# Designing a minibinder for a bacterial phosphoesterase

The target is a bacterial phosphoesterase, or possibly one domain of it. The binding site spans short helices, neighbouring strands and the loops between them, and the binder is a 75-residue helical protein.

Target sequence: MRIGIISDTHMPRRGNTLPQFVLEAFSNVDMILHAGDINDWSVLRELNELAPTTAIAGNTDSPAMADILGQKITLELDGFQVGLTHGHLGRGKTTPERALHTFPDADVIVFGHSHQPYNKDHNGQLLLNPGSATDPRGEPRPSVAILTLTDAGASAEIVYR

Starting binder: MNLDVDYSALSDAQAAETLASFAEAFLFYGGPADFVAEKGSSERVRRIAERDYKLLVLQYELFLAGVAEKRRREQ

Predicted structure:
Amino acid sequence: MRIGIISDTHMPRRGNTLPQFVLEAFSNVDMILHAGDINDWSVLRELNELAPTTAIAGNTDSPAMADILGQKITLELDGFQVGLTHGHLGRGKTTPERALHTFPDADVIVFGHSHQPYNKDHNGQLLLNPGSATDPRGEPRPSVAILTLTDAGASAEIVYR
Amino acid sequence: MNLDVDYSALSDAQAAETLASFAEAFLFYGGPADFVAEKGSSERVRRIAERDYKLLVLQYELFLAGVAEKRRREQ
């Protein structure tokens, strides 16, 4: 299973449509996860045209959107427990720490918030932040990620513009 | 999905914004026929999508009940 991972799109402020590199990176994925700070529902509709999309809300999403989407979810995908959260809530001083504490039993933890790509194993848990597709801030380029689930395990790749 | 929201506590402006968000959410989650591009999606992905749509419907019913409760308290 190939899963497109995207976060912190901040649209329409950061643009009116998804960047072309996102469309290309997600051209052959089985589903998409959005880790929050979406802002406009049209982002989710565009992603849904590429593949089935699941999303949670971030700290800049409206209260109404956050109530509907929720702020965390656990999915069972190809025998893996995949946690999805933004990383702005809960215990921890850093974004990865907050994500880790939110999902102590997940095999993969997908998060956002920092706009910083992160792809590291933590005691058998894969911690994955795709960065921002539109607003890299201190990073040199925008990014997304591809999560791959196989019988050999879970792995991820950061895909830069 | 958050099923613990007290929709009876919303102001009229907040309720209007929430109603607009539900309209957008229904366009995103869709009905079963419009719901998910079936491009080799697994049965697991389809079940996630169906569950999310059912939860959205339930959440919308809670919203309508909360708005009705607020109106009763104000009359």

Every structure and outcome here, and so every statement about binding, comes from computational prediction rather than measurement. All changes are in the binder. Each variant is built from and compared with the working design, the best so far, and replaces it only if superior.

## Phe35→Tyr, Arg44→Glu and Gln59→Asn

How does the starting binder respond to these changes in its first and second helices?

The variant is superior by the score and becomes the working design. Binder Arg44 forms a salt bridge with target Glu76; Glu44 instead hydrogen-bonds to the backbone of target Leu77 and Asp78, despite sharing the latter's charge. The shorter Asn59 keeps glutamine's bond to the target's Asp67 backbone and adds one to that of Ile68. Tyr35, like phenylalanine, only grazes target Asn48. The backbone bonds may help, but no change is isolated.

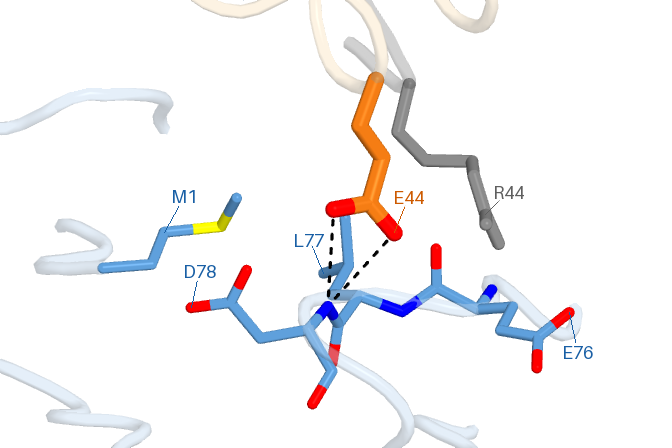
Arg44→Glu beside target Glu76, Leu77 and Asp78, with the old side chain gray, the new one orange and target residues blue. The close-ups each come from a single predicted structure, whose polar contacts are dashed; the discussion ignores those that don't recur across predictions.

## Val5→His and Ser21→Tyr

What do larger side chains do in the N-terminal loop and first helix?

By the score, the result is inferior. Ser21 hydrogen-bonds to target Trp41 and rests on Ala64, whereas tyrosine lies against Trp41 and Met65 and bonds to Ser62. Position 5 moves from target Asp67 to Pro63 and Ala64. The binder shifts and its Met1 leaves target Ile68 and Leu69, suggesting that the added bulk displaces the N-terminus.

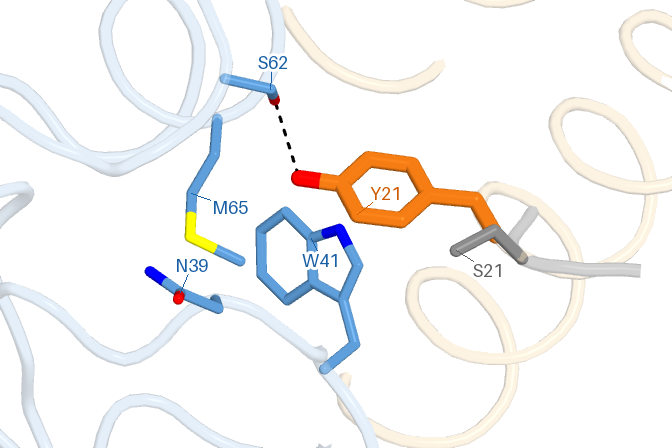
Ser21→Tyr near target Trp41, Ser62 and Met65, with the old binder laid onto the new pose.

## Phe22→Asn and Phe28→Leu

What happens when the first helix trades two aromatic rings for smaller groups?

The variant is far inferior by the score, with no reliable binding arrangement predicted. In the working design, Phe22 covers target Ile68, and Phe28 nestles among target Trp41, Leu44, Arg45, Asn48 and Thr53. Lost nonpolar surface is a likely cause, though either change could be responsible.

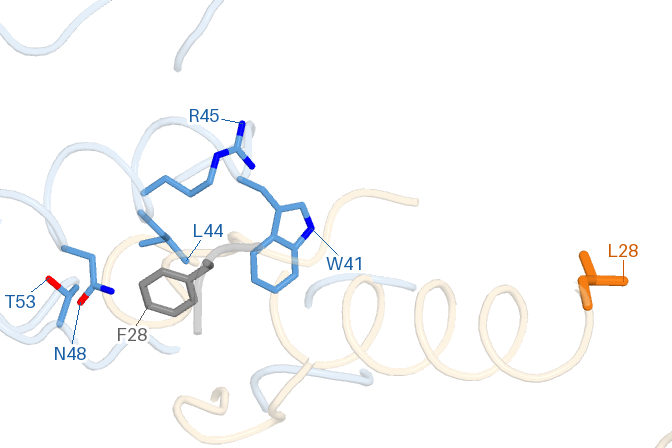
Phe28→Leu laid onto the earlier pose, among target Trp41, Leu44, Arg45, Asn48 and Thr53.

## Phe22→Tyr and Ser42→Thr

How do an extra hydroxyl at 22 and an extra methyl at 42 fare?

The score rates them inferior. Tyr22 still meets target Ile68, and Thr42, like serine, only brushes target Met1. Binder Asn2 switches its backbone bond from target Ile68 to Asp67, and Glu44 loses its bond to target Leu77. The hydroxyl may suit a nonpolar neighbour poorly, but the contacts offer no clear explanation.

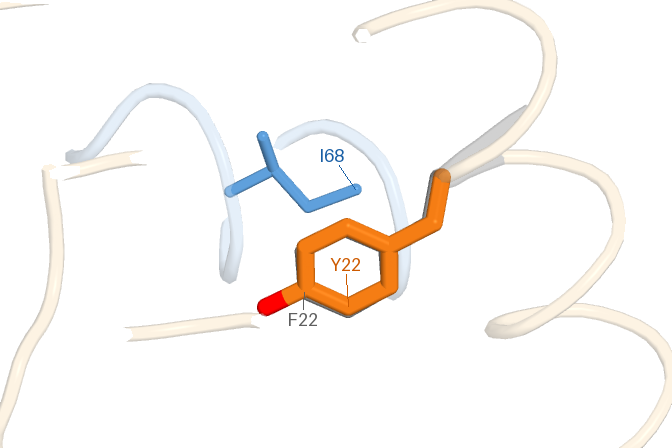
Phe22→Tyr beside target Ile68.

## Met1→Ser and Glu44→Ile

What follows from a polar first residue and a hydrophobic start to the second helix?

This pair is far inferior by the score, and the binder cannot be placed with confidence. Before the changes, binder Met1 lies on target Ile68 and pairs backbones with Leu69, while Glu44 bonds to the backbone of target Leu77 and Asp78. Serine offers little nonpolar surface, and isoleucine's side chain cannot hydrogen-bond, so either might matter.

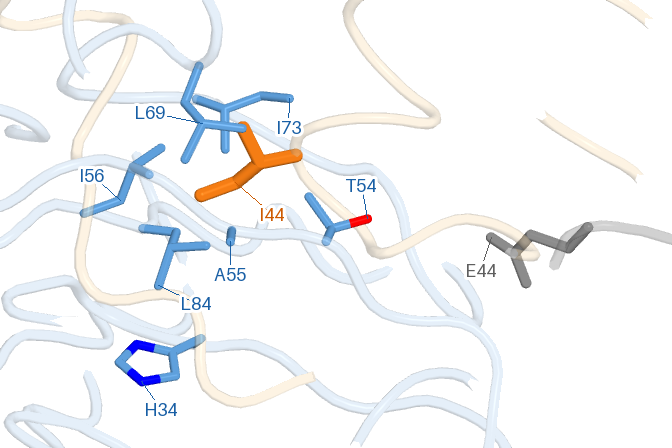
Glu44→Ile laid onto the earlier pose, with target residues including Thr54, Leu69 and Ile73.

## Asn2→Pro and Glu44→Ser

And if position 2 takes proline while 44 takes serine?

The variant is about level by the score and is not kept. Ser44 stays against target Leu77 and hydrogen-bonds to Asp78 without the charge repulsion. Pro2 loses asparagine's contacts with target Asp67 and Ile68, and binder Met1 lets go too. New contacts, from binder Tyr35 to target Asn48 and binder Arg51 to target Ile73, may compensate.

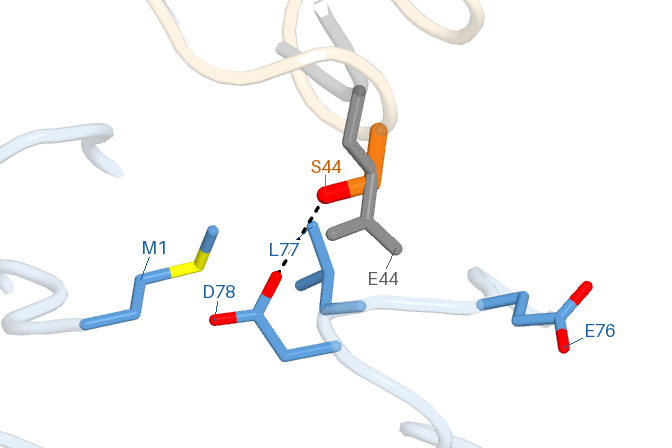
Glu44→Ser near target Glu76, Leu77 and Asp78.

## Glu24→Pro and Val45→His

What comes of a proline in the first helix and a histidine in the second?

The outcome is far inferior by the score, and no dependable complex emerges. In the working design, Glu24 leans on target Trp41 and forms a salt bridge with target Arg45, while binder Val45 fits against target Met31 and Pro52. Proline removes the charge and can distort a helix; histidine may be too large and polar for valine's spot.

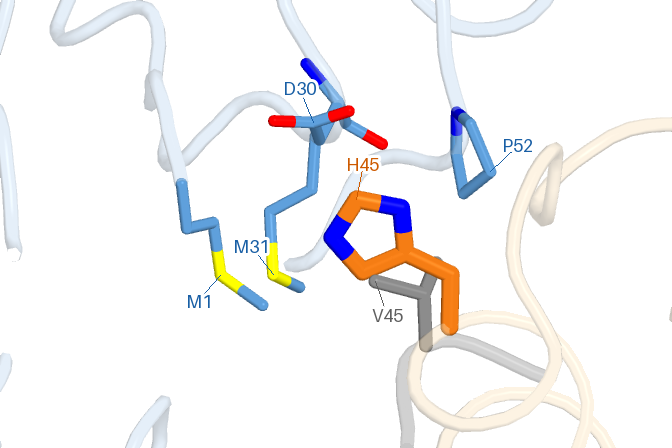
Val45→His laid onto the earlier pose, near target Asp30, Met31 and Pro52.

## Ala25→Met and Gly40→Val

How does added hydrophobic bulk in the first helix and the following loop compare?

It is inferior by the score. Ala25 touches both target Trp41 and Ile68, but methionine keeps only Trp41. Val40 just reaches target Pro52, where glycine has no lasting contact. Despite some gains elsewhere, binder Phe28 loses target Thr53 and Asn2 loses target Asp67, so the larger groups may unsettle a close fit.

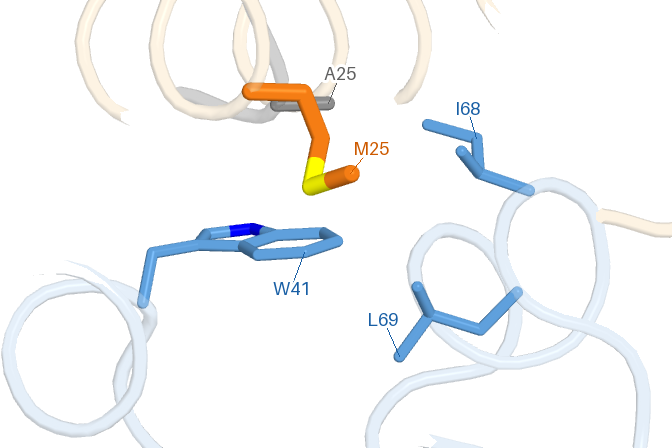
Ala25→Met with target Trp41, Ile68 and Leu69.

## Tyr35→Phe and Leu62→Asn

What is the effect of returning 35 to phenylalanine and making 62 polar?

The score finds this variant superior, and it becomes the working design. Where tyrosine skims target Asn48, Phe35 settles against Asn48, Ala51 and Pro52. Binder Tyr7 gains target Asp67, and Lys39 bonds to the target's Glu49 backbone. Neither residue at 62 holds a steady contact. The ring's seating may help, but it is loose in the starting design too, so its surroundings probably matter.

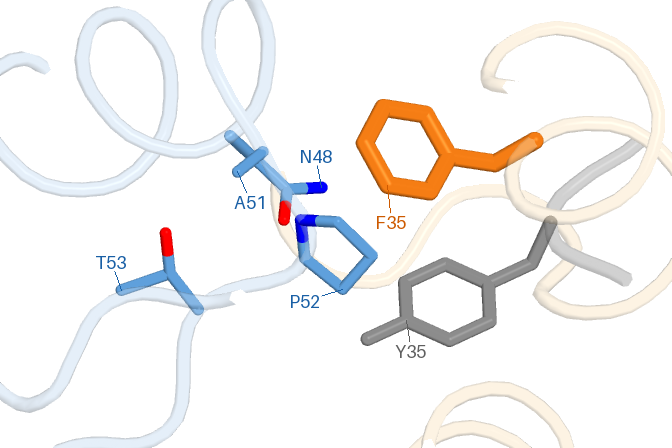
Tyr35→Phe beside target Asn48, Ala51 and Pro52.

## Glu44→Ile and Asn59→Gln

How does isoleucine at 44 do alongside the original glutamine at 59?

The variant is far inferior by the score, with no trustworthy placement. The changes replace Glu44, bonded to the target's Asp78 backbone, and Asn59, bonded to the backbone of target Asp67 and Ile68. Since the starting design docks with Gln59 and both Ile44 variants lose their pose, isoleucine is the likelier cause, perhaps because this edge needs a polar side chain.

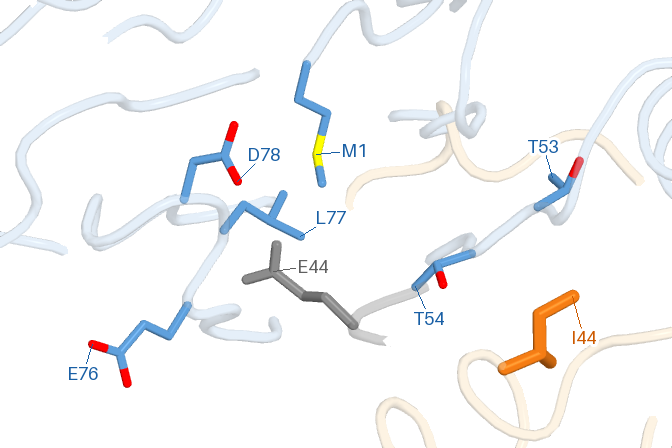
Glu44→Ile laid onto the earlier pose, near target Glu76, Leu77 and Asp78.

## Met1→Ser, Phe35→Trp and Arg51→Gln

What happens with a larger ring at 35, serine at 1 and a neutral residue at 51?

By the score, little changes, and the working design stays. Trp35 keeps target Asn48 and Pro52 and exchanges Ala51 for Glu49 and Leu50. Ser1 loses methionine's hold on target Ile68 and Leu69, and Gln51 gives up faint contacts with target Ile73 and Leu75. Ser1 is tolerated here, which further implicates Ile44 in their earlier pairing.

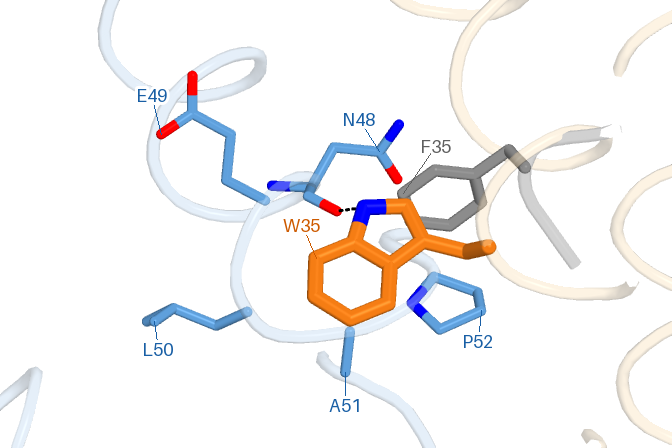
Phe35→Trp with target Asn48, Glu49, Leu50, Ala51 and Pro52.

## Asn2→Met and Asn59→Ile

How does the binder take to hydrophobic replacements for two asparagines?

The variant is far inferior by the score, and its pose shifts. Met2 loses the backbone bond to target Ile68 and only grazes Asp67. Ile59 has no lasting contact, where asparagine bonds to the backbone of both. Since the Pro2 variant sheds its N-terminal contacts at little cost, losing the amide at 59 seems the greater problem.

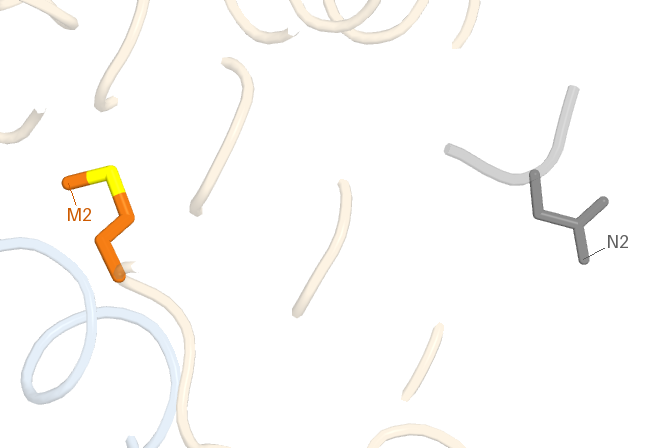
Asn2→Met with the old binder laid onto the new pose and no target residue close enough to draw.

## Phe28→Tyr and Val45→Ala

What do tyrosine at 28 and a smaller side chain at 45 bring?

The two designs are roughly equal by the score, so neither change is kept. Tyr28 retains target Trp41 and Arg45 but trades Leu44, Asn48 and Thr53 for Ser42. Binder Ala45 keeps target Met31 and loses Pro52. Glu24's salt bridge also disappears, perhaps offset by new contacts from the binder's N-terminus to target Leu69 and Gly70.

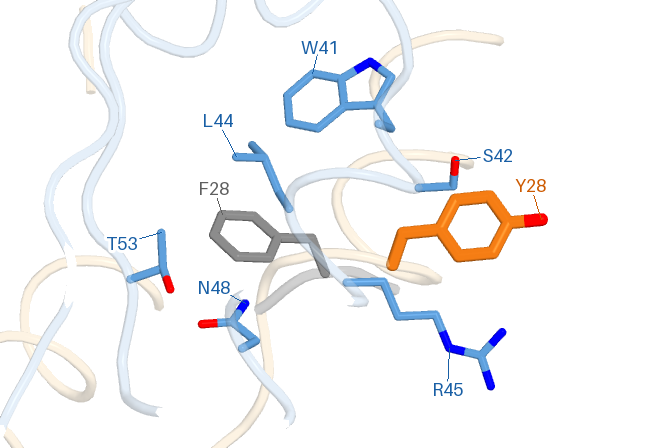
Phe28→Tyr among target Trp41, Ser42, Leu44, Arg45, Asn48 and Thr53.

## Leu3→Pro, Lys39→His and Leu58→Ala

What results from replacing two leucines and the lysine ending the first helix?

The score is essentially unchanged, and the variant is set aside. Positions 3 and 58 make no steady target contact before or after. His39 loses lysine's packing and hydrogen bond with target Glu49, while binder Pro32 gains target Asn48 and Pro52. The Glu49 contact appears dispensable.

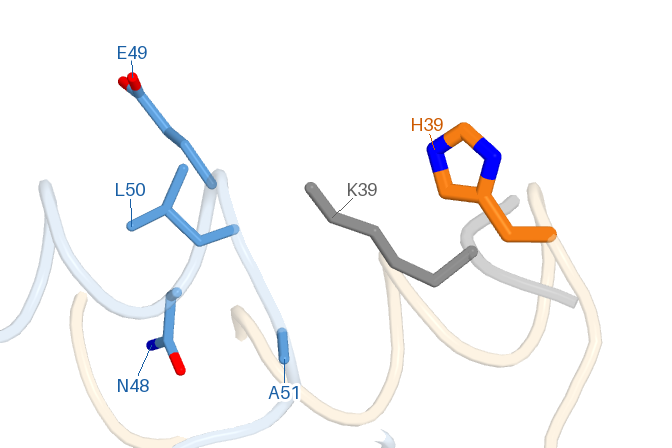
Lys39→His near target Asn48, Glu49, Leu50 and Ala51.

## Tyr7→Leu and Asn59→His

What if a ring leaves position 7 and another arrives at 59?

This variant is far inferior by the score. Leu7 loses tyrosine's contact with target Asp67, and His59 only skims target Asp67 and Ile68 instead of bonding to their backbone. A rigid ring may not reproduce the small amide's geometry, though the change at 7 could contribute.

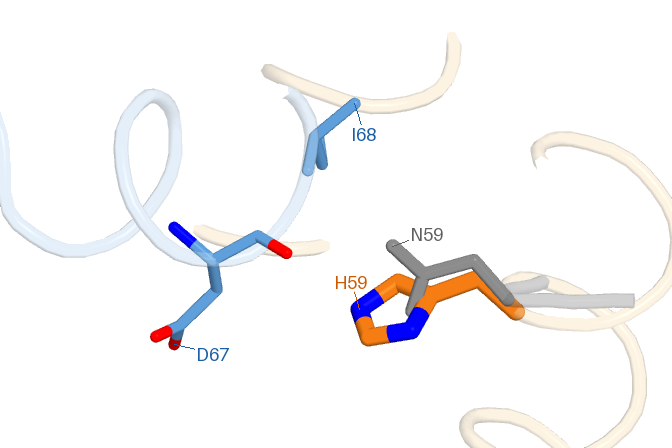
Asn59→His beside target Asp67 and Ile68.

## Ser21→Ala and Pro32→Asn

How does the first helix fare with alanine at 21 and asparagine at 32?

The variant is superior by the score and takes over as the working design. Ser21 makes only glancing contacts here, whereas alanine sits against target Ala64. Pro32 has no steady partner, but Asn32 meets target Pro52 and Thr53 and bonds to the latter's backbone. Both changes plausibly improve the fit, and both favor a helix more than the residues they replace.

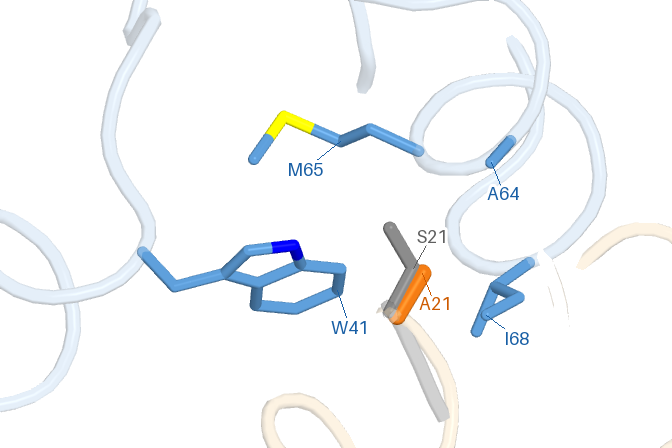
Ser21→Ala with target Trp41, Ala64, Met65 and Ile68.

## Glu24→Val, Glu44→Ser and Asn59→Tyr

What comes of removing two negative charges and enlarging position 59?

The score marks the combination as inferior. Val24 keeps target Trp41 but loses the salt bridge with target Arg45. Ser44 preserves the contacts with target Leu77 and Asp78. Asn59 now only brushes target Asp67 and Ile68, and tyrosine brushes just Ile68. Serine at 44 is tolerated in an earlier variant, so suspicion falls on 24 or 59.

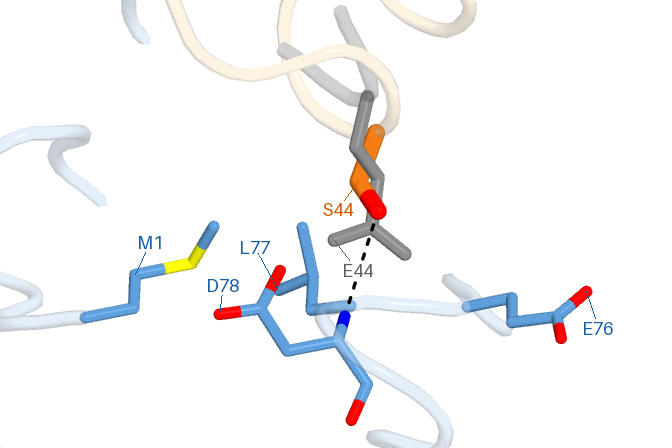
Glu44→Ser with target Glu76, Leu77 and Asp78.

## Ala21→Ser and Val36→Leu

What happens when serine returns to 21 and position 36 grows?

The variant is inferior by the score. Ser21 exchanges alanine's packing on target Ala64 for faint contacts, and Leu36 only grazes target Pro52, which valine sits against. Binder Asn32 bonds to target Asn48 but no longer packs against Thr53. Either change may loosen the first helix's fit.

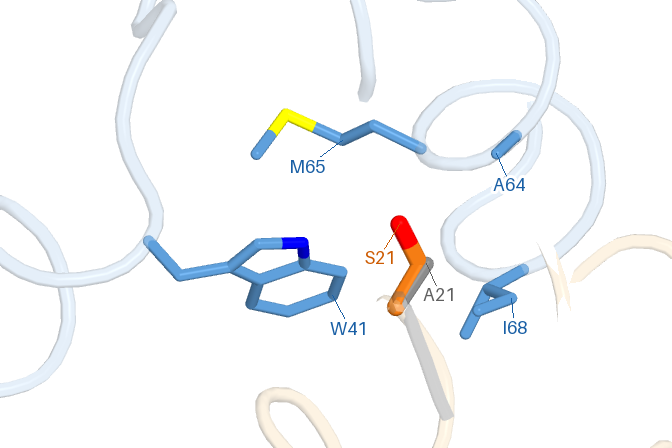
Ala21→Ser near target Trp41, Ala64, Met65 and Ile68.

## The final design

The best design overall carries Ser21→Ala, Pro32→Asn, Arg44→Glu, Gln59→Asn and Leu62→Asn. It is far superior to the start by the score, and its interface is predicted with confidence.

Final sequence: MNLDVDYSALSDAQAAETLAAFAEAFLFYGGNADFVAEKGSSEEVRRIAERDYKLLVLNYENFLAGVAEKRRREQ

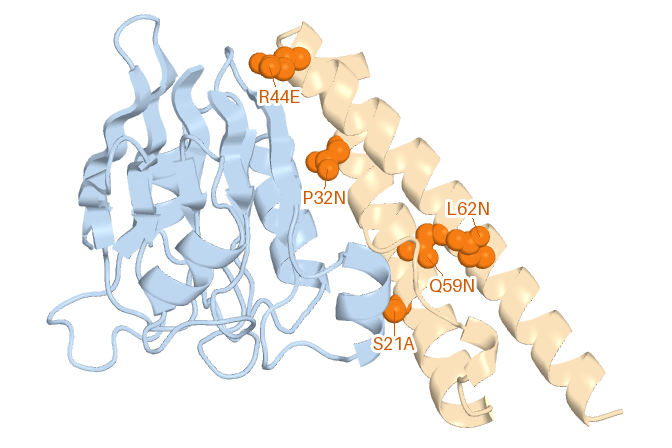
The whole final complex, with the target pale blue, the binder pale orange and side chains that differ from the start as orange spheres.

## What this target wants from a binder

Because changes come in groups, these preferences are inferences. The predictions favor a closely fitted first helix, with aromatic Phe22 on target Ile68, an aromatic ring at 28 against target Trp41, and small Ala21 and Ala25 between them. Binder Glu24 complements target Arg45. Around target Pro52, they favor Asn32 bonding to the target's Thr53 backbone, phenylalanine or tryptophan at 35, and compact nonpolar residues at 36 and 45.

In the second helix, they favor polar glutamate or serine at 44, beside target Leu77 and Asp78, with binder Ile48 on target Leu75. Asparagine is preferred at 59, although its contacts are faint in the final model. The binder's N-terminus lies along target Asp67 to Leu69 but tolerates some change.

The predictions argue against isoleucine at 44, bulky or hydrophobic replacements at 59, extra bulk at 21 or 25, proline at 24 together with histidine at 45, and removing the rings at both 22 and 28.